The target is a thioredoxin-like fold domain-containing protein from a Sphingomonadales bacterium.

Target sequence: MPIESPKQKLYIELITGSSCPACVTIKERLKTIIDELNPEQINFQEIDVLEEIDYAVELGVINTPAIVLNGKLAFSAVPSLKKLRNTLQDYLK

Starting binder: QEEFERYRSYREFLRYFWRRYRRERRKLRRAYKRIFENPSEEALREARELYQEFKAEASEVPPEIIELAEKAYKLFGLKIELLSQ

Predicted structure:
């Protein structure tokens, strides 16, 4: 039986849409960085903007892709790999 | 750690909250999907009219939903203005 990680520190929500070519790239970057850092401490969820449009609007999302960290909009455009990695590392410290 | 736990609790609360206000959620989602997919002055007018409708129903519609409706039409107004540049 899997045991829930005792010290999860970060929820990553990637807000995507059906017409979002950049979403494929950022999703792959996120998965790679998560594996590099600490996947046991990170929960990753992809959210279709139209399926949860009310939540997306509450967070201030007007375009996809958008990256939400622990319920706060962190990136509303595709960040550089370095910026993304550094930001995620800070949440795990 | 507190930020993570606060967020998890908030997400669970949202599920409970929206079950109680299904009519309002459905109207908001319809309007927001339209304007998100097709930013236009017509769709923006519809979103503003929804805010006005909920505001007129403030005795039954909670302030959190009215505030969301207001935030939404203003947010999408900014999106449309940016697209016109």

Every structure and binding outcome here comes from prediction rather than measurement.

## Candidate 1: Glu3 and Tyr7

The model suggests that tryptophan in place of Glu3 and arginine in place of Tyr7, both in the binder's first helix, leave affinity higher than before. Trp3 gives up glutamate's salt bridge to the target's Lys72 but lays its broad ring against Tyr11, Asn70 and Gly71, which Tyr7 used to cover. Arg7 keeps a hydrogen bond to the target's Tyr55 and adds salt bridges to Glu13 and Glu52, a natural use of positive charge on an acidic patch. The pose also shifts, so neither mutation can claim the gain alone. This becomes the working design.

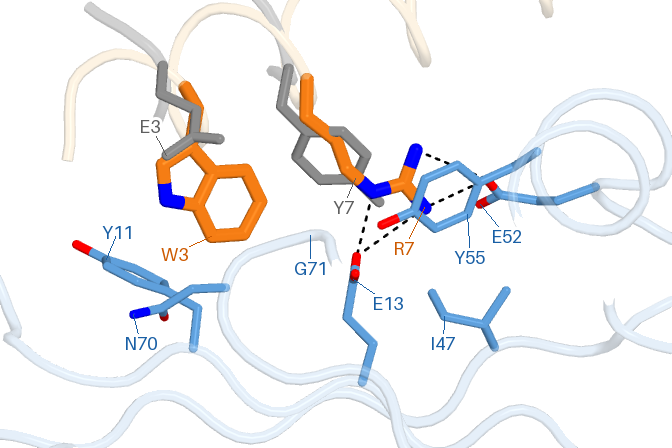
Trp3 and Arg7 (orange) replace Glu3 and Tyr7 (gray, with the old binder laid onto the new pose) near target residues Tyr11, Glu13, Glu52 and Tyr55 (blue). Dashes in these pictures mark polar contacts in a single prediction; the description keeps to bonds found in a majority of the models.

## Candidate 2: Arg25 and Leu75

In silico, asparagine in place of Arg25 and isoleucine in place of Leu75 should lower affinity sharply. From the binder's second helix, Arg25 holds the target's Glu51 by a salt bridge and a backbone hydrogen bond; short, neutral asparagine makes no lasting contact. In the fourth helix, Ile75 touches the target's Val57 instead of Gly60 and Ile62. Either loss could matter, and both mutations are dropped.

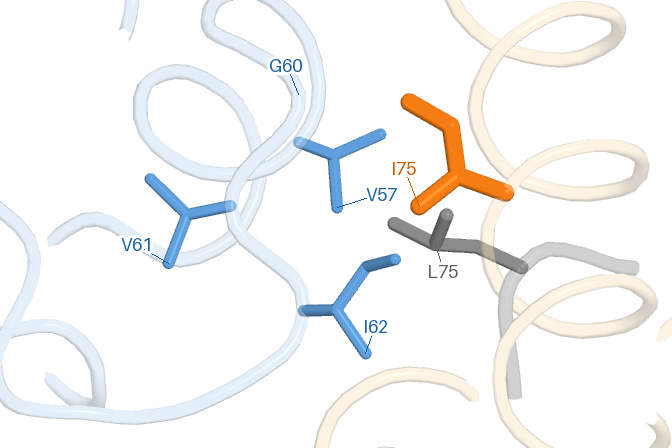
Isoleucine in place of Leu75, with the target's Val57, Gly60, Val61 and Ile62.

## Candidate 3: Leu14 and Leu28

Given isoleucine in place of Leu14 and phenylalanine in place of Leu28, the model would expect greatly diminished binding. Ile14 still rests against the target's Asp54, while Phe28 loses leucine's faint touch on Ile53. These small differences hardly explain the drop, though the binder's Arg7 and Arg11 also lose polar contacts with the target's Glu52, Tyr55 and Gln45. Both leucines stay.

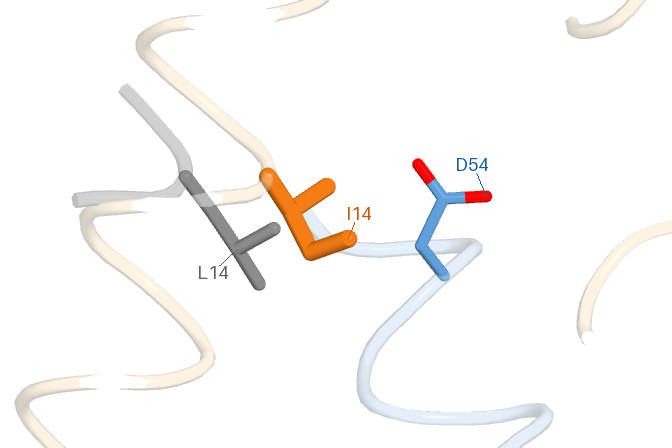
Isoleucine in place of Leu14 beside the target's Asp54, with the old binder laid onto the new pose.

## Candidate 4: Leu75

Introduce valine in place of Leu75 and what you get is a steep decline in predicted binding. Leucine nestles against Gly60 and Ile62 in a target loop, whereas valine only grazes Val57 and Ile62. Like isoleucine, valine branches close to the backbone, and that shape seems unable to reach the same spot. Leu75 stays.

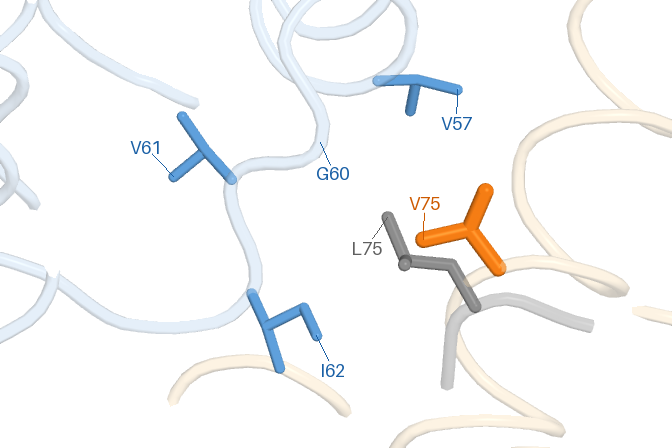
Valine in place of Leu75, with the target's Val57, Gly60, Val61 and Ile62.

## Candidate 5: Tyr10 and Phe76

For lysine in place of Tyr10 and methionine in place of Phe76, the model expects binding to rise. Tyr10 only brushed the target's Asp54, and Phe76, Lys10 and Met76 make no persistent target contact. The gains appear elsewhere: the binder's Ile35 and Leu78 now meet the target's Ile62, and the binder's Lys71 meets Val57. Perhaps the helices settle more snugly, though it is unclear which mutation is responsible. Both join the working design.

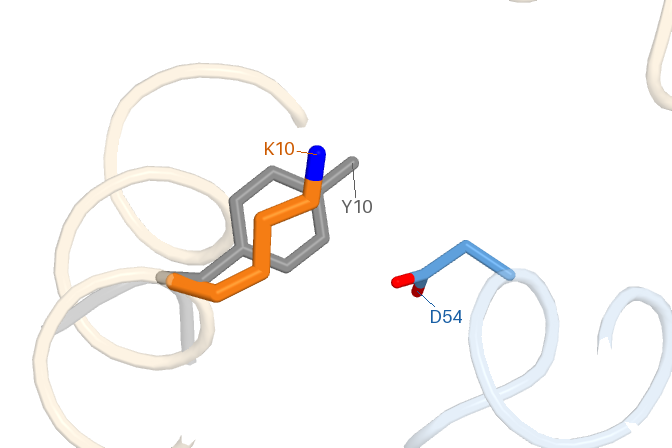
Lysine in place of Tyr10, with the target's Asp54.

## Candidate 6: Phe4

With arginine in place of Phe4, the predicted effect on binding is neutral. Either side chain lies against Tyr11 on a target strand. Arginine's long hydrocarbon stem can apparently stand in for the ring, but its charge finds no partner. The working design keeps Phe4.

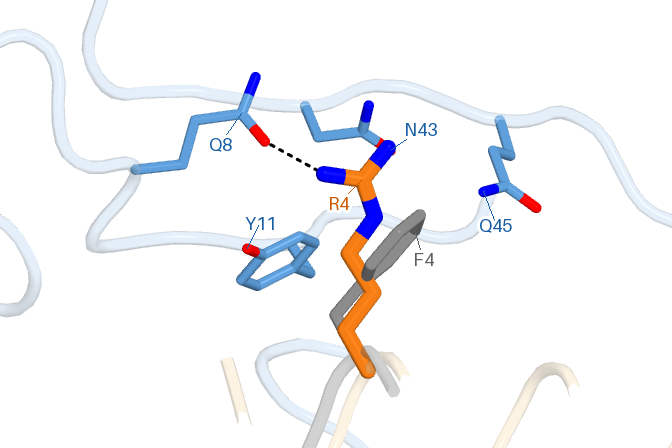
Arginine in place of Phe4, with the target's Gln8, Tyr11, Asn43 and Gln45.

## Candidate 7: Tyr32

The model suggests that threonine in place of Tyr32 leaves affinity far lower than before. This second-helix tyrosine spreads across the target's Val49, Ile53, Ala56 and Val57 and hydrogen bonds to the backbone of Val61. Threonine reaches only Ile53. It too has a hydroxyl, but probably lacks the length to deliver it and the bulk to cover this hydrophobic patch. Tyr32 stays.

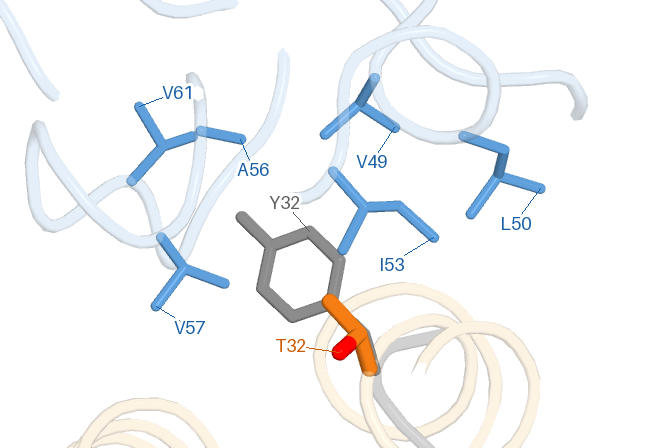
Threonine in place of Tyr32, with the target's Val49, Ile53, Ala56, Val57 and Val61.

## Candidate 8: Trp3 and Leu14

In silico, proline in place of Trp3 and methionine in place of Leu14 should not appreciably alter affinity. Proline abandons the target's Tyr11, Asn70 and Gly71, while methionine sits against Asp54 as leucine did. Nearby, the binder's Trp18 gains contact with the target's Ile53, and Arg7 loses its salt bridge to Glu52. A flat result can hide opposing effects. The pair is not adopted.

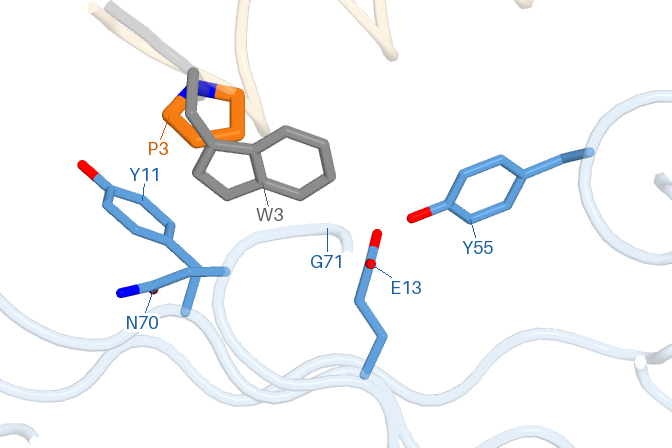
Proline in place of Trp3, with the target's Tyr11, Asn70 and Gly71.

## Candidate 9: Leu14

Given methionine in place of Leu14 on its own, the model would expect improved binding. Position 14 still touches the target's Asp54, and the binder's Trp18 now hydrogen bonds to that aspartate. Flexible, unbranched methionine may give its neighbor room where leucine and isoleucine do not. The result also implies that proline cancelled this benefit in the previous candidate. Met14 enters the working design.

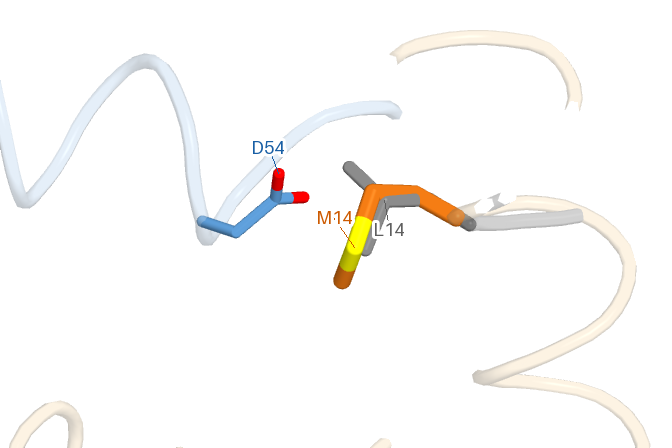
Methionine in place of Leu14, beside the target's Asp54.

## Candidate 10: Leu78

Introduce phenylalanine in place of Leu78 and you get no real shift in predicted binding. Both residues lean on the target's Ile62 from the fourth helix, and the larger ring finds nothing more to touch. Leu78 is retained.

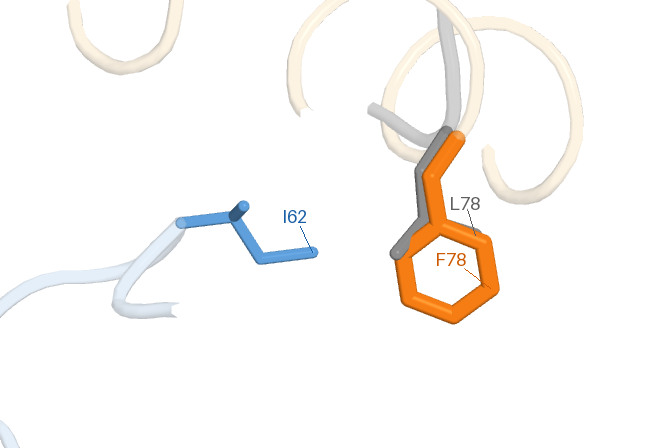
Phenylalanine in place of Leu78, beside the target's Ile62.

## Candidate 11: Arg25 and Lys79

For methionine in place of Arg25 and leucine in place of Lys79, the model expects binding to fall steeply. It cannot place this binder with confidence, so the new contacts are unknown. In the working design, Arg25 grips the target's Glu51, while Lys79 lies along Ile62 and hydrogen bonds to its backbone and to Asn63. Hydrophobic side chains cannot supply those polar links, a plausible cause, though the blame cannot be divided. Neither mutation is kept.

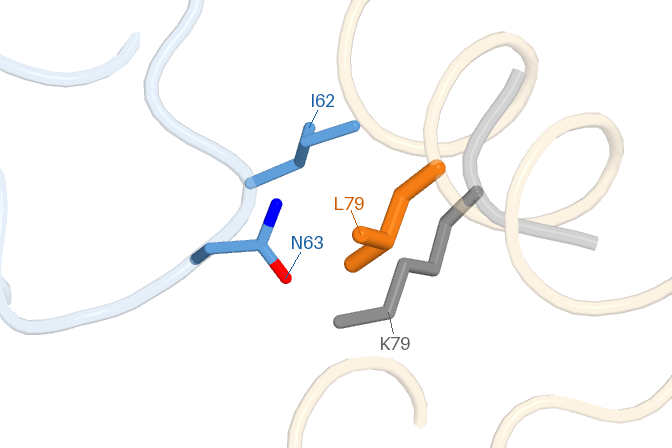
Leucine in place of Lys79 near the target's Ile62 and Asn63, with the variant laid onto the earlier design's pose.

## Candidate 12: Phe4 and Leu75

With methionine in place of Phe4 and phenylalanine in place of Leu75, the computed call on binding is unfavorable. Met4 preserves contact with the target's Tyr11. Phe75 keeps Val57 but loses Gly60 and Ile62, and the binder's Lys71 loses its salt bridge to Glu58. Position 75 is the likelier culprit, since every replacement so far forfeits leucine's fit against that loop. The working design is unchanged.

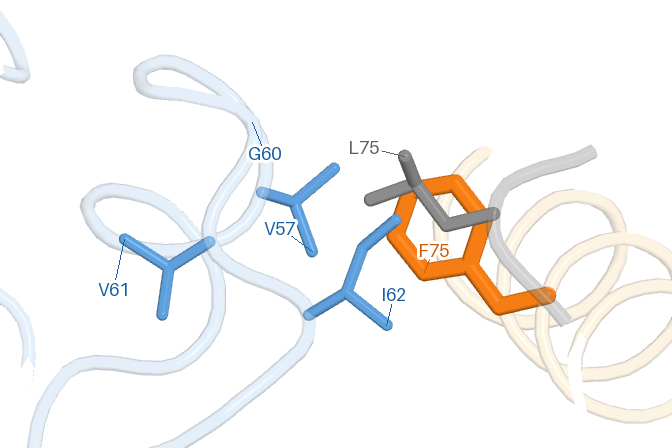
Phenylalanine in place of Leu75, with the target's Val57, Gly60, Val61 and Ile62.

## Candidate 13: Ala72

The model suggests that serine in place of Ala72 leaves affinity about where it was. Both small side chains merely skim the target's Val57 from the fourth helix, and the added hydroxyl makes no bond to the target. Ala72 stays.

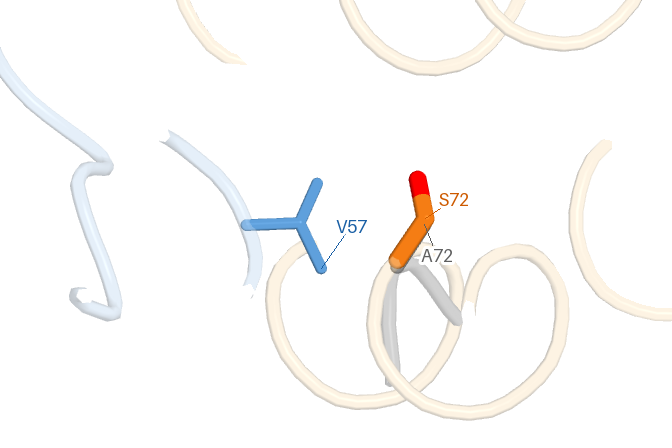
Serine in place of Ala72, near the target's Val57.

## Candidate 14: Arg11 and Arg29

In silico, leucine in place of Arg11 and phenylalanine in place of Arg29 should lower affinity. Leu11 still touches the target's Glu52, and Phe29 still touches Leu50 and Ile53. Gone are the arginines' salt bridges to Glu52 and Glu51 and their hydrogen bonds to Gln45 and the Leu50 backbone. The binder's Trp18 and Arg25 lose polar links too. Packing alone seems a poor substitute along this acidic loop, and both arginines remain.

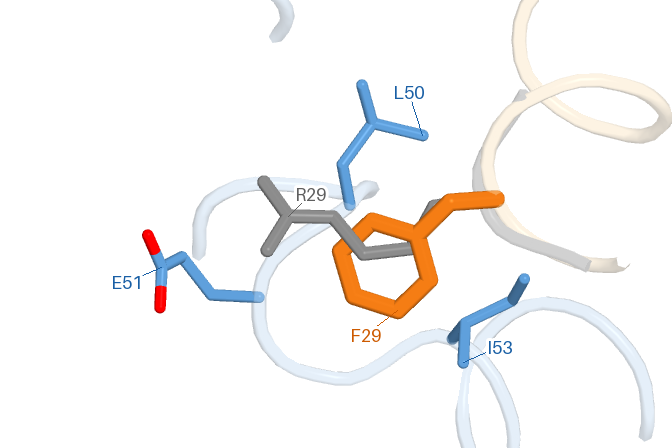
Phenylalanine in place of Arg29, with the target's Leu50, Glu51 and Ile53.

## Candidate 15: Phe4 and Leu28

Given leucine in place of Phe4 and tryptophan in place of Leu28, the model would expect much weaker binding. Each keeps its partner on the target, Tyr11 and Ile53 respectively, although the binder's Tyr32 slips off Val49. The contacts explain little. Still, both candidates with an aromatic ring at position 28 fare poorly, hinting at crowding, though neither tests it alone. Both mutations are dropped.

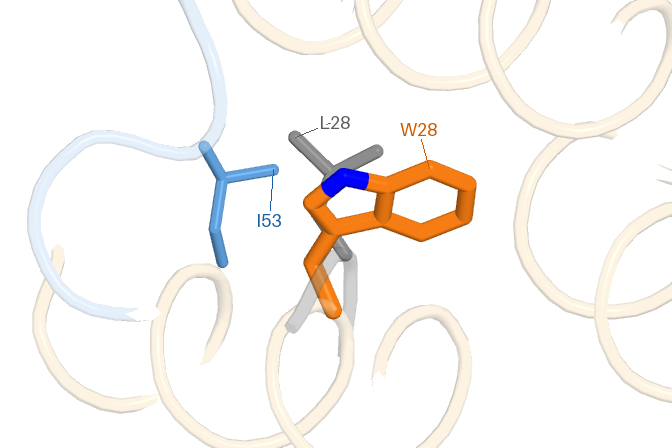
Tryptophan in place of Leu28, beside the target's Ile53.

## Candidate 16: Trp3 and Leu68

Introduce phenylalanine in place of Trp3 and isoleucine in place of Leu68, and predicted binding stays about level. Phe3 covers the target's Tyr11, Asn70 and Gly71 just as tryptophan does, suggesting that a smaller ring suffices. In the fourth helix, Ile68 keeps the target's Asp54 but lets go of Val57. The working design stands.

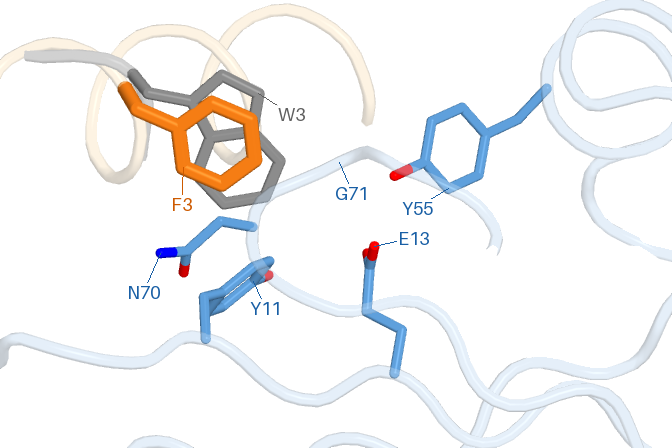
Phenylalanine in place of Trp3, with the target's Tyr11, Asn70 and Gly71.

## Candidate 17: Phe36 and Leu68

For tyrosine in place of both Phe36 and Leu68, the model expects binding to fall. Tyr36 gains a hydrogen bond to the target's Thr64 and reaches Gly17 and Leu50, but leaves Val61 and Asn63. Tyr68 adds a hydrogen bond to the target's Asp54, while the binder's Trp18 loses its own. The binder's Tyr32 and Leu78 also part from Ala56 and Ile62. The new bonds appear not to repay the disturbed packing, and neither mutation is kept.

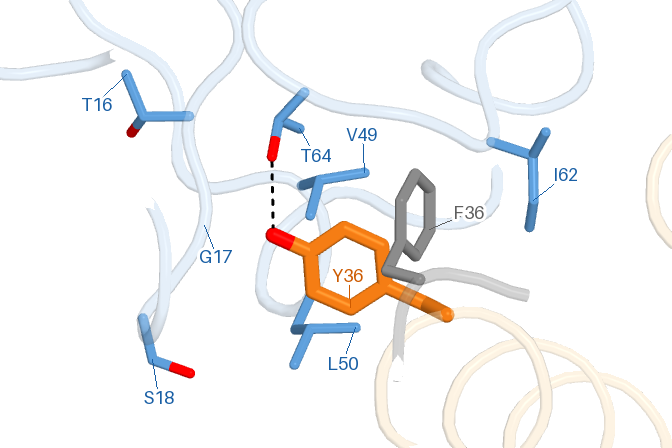
Tyrosine in place of Phe36, with the target's Gly17, Val49, Leu50, Ile62 and Thr64.

## What the predictions favor

The best design overall is candidate 9, which carries Trp3, Arg7, Lys10, Met14 and Met76. It has a confidently modelled interface and is predicted to bind far better than the starting binder.

Final binder: QEWFERRRSKREFMRYFWRRYRRERRKLRRAYKRIFENPSEEALREARELYQEFKAEASEVPPEIIELAEKAYKLMGLKIELLSQ

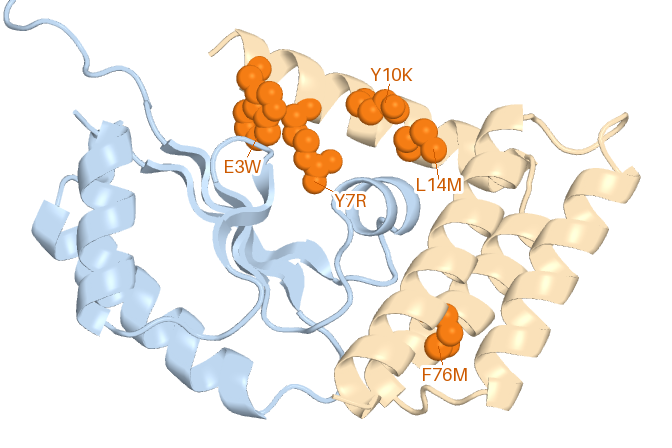
The final complex, with the target in pale blue, the binder in pale orange and side chains that differ from the start as orange spheres.

On the target's hydrophobic patch, from Val49 through Ile53 and Val57 to Ile62, the predictions favor a close fit of shape. Single mutations make the strongest case for the binder's Tyr32 and Leu75, with Phe36 packing alongside. Avoid shortening either of the first two, and be wary of rings at positions 28 and 75.

For the target's acidic Glu13, Glu51 and Glu52, they favor long, positively charged side chains: the binder's Arg7, Arg11, Arg25 and Arg29. Lys79 adds hydrogen bonds to the target's Ile62 backbone and Asn63. The evidence here comes from paired mutations, but every candidate that neutralizes one of these residues is predicted to bind worse.

Near the target's Asp54, they favor methionine at binder position 14, with Trp18 supplying a hydrogen bond. Over the target's Tyr11, they favor an aromatic ring at position 3 rather than proline. Binder positions 4, 72 and 78 tolerate the single swaps tried, with no predicted gain.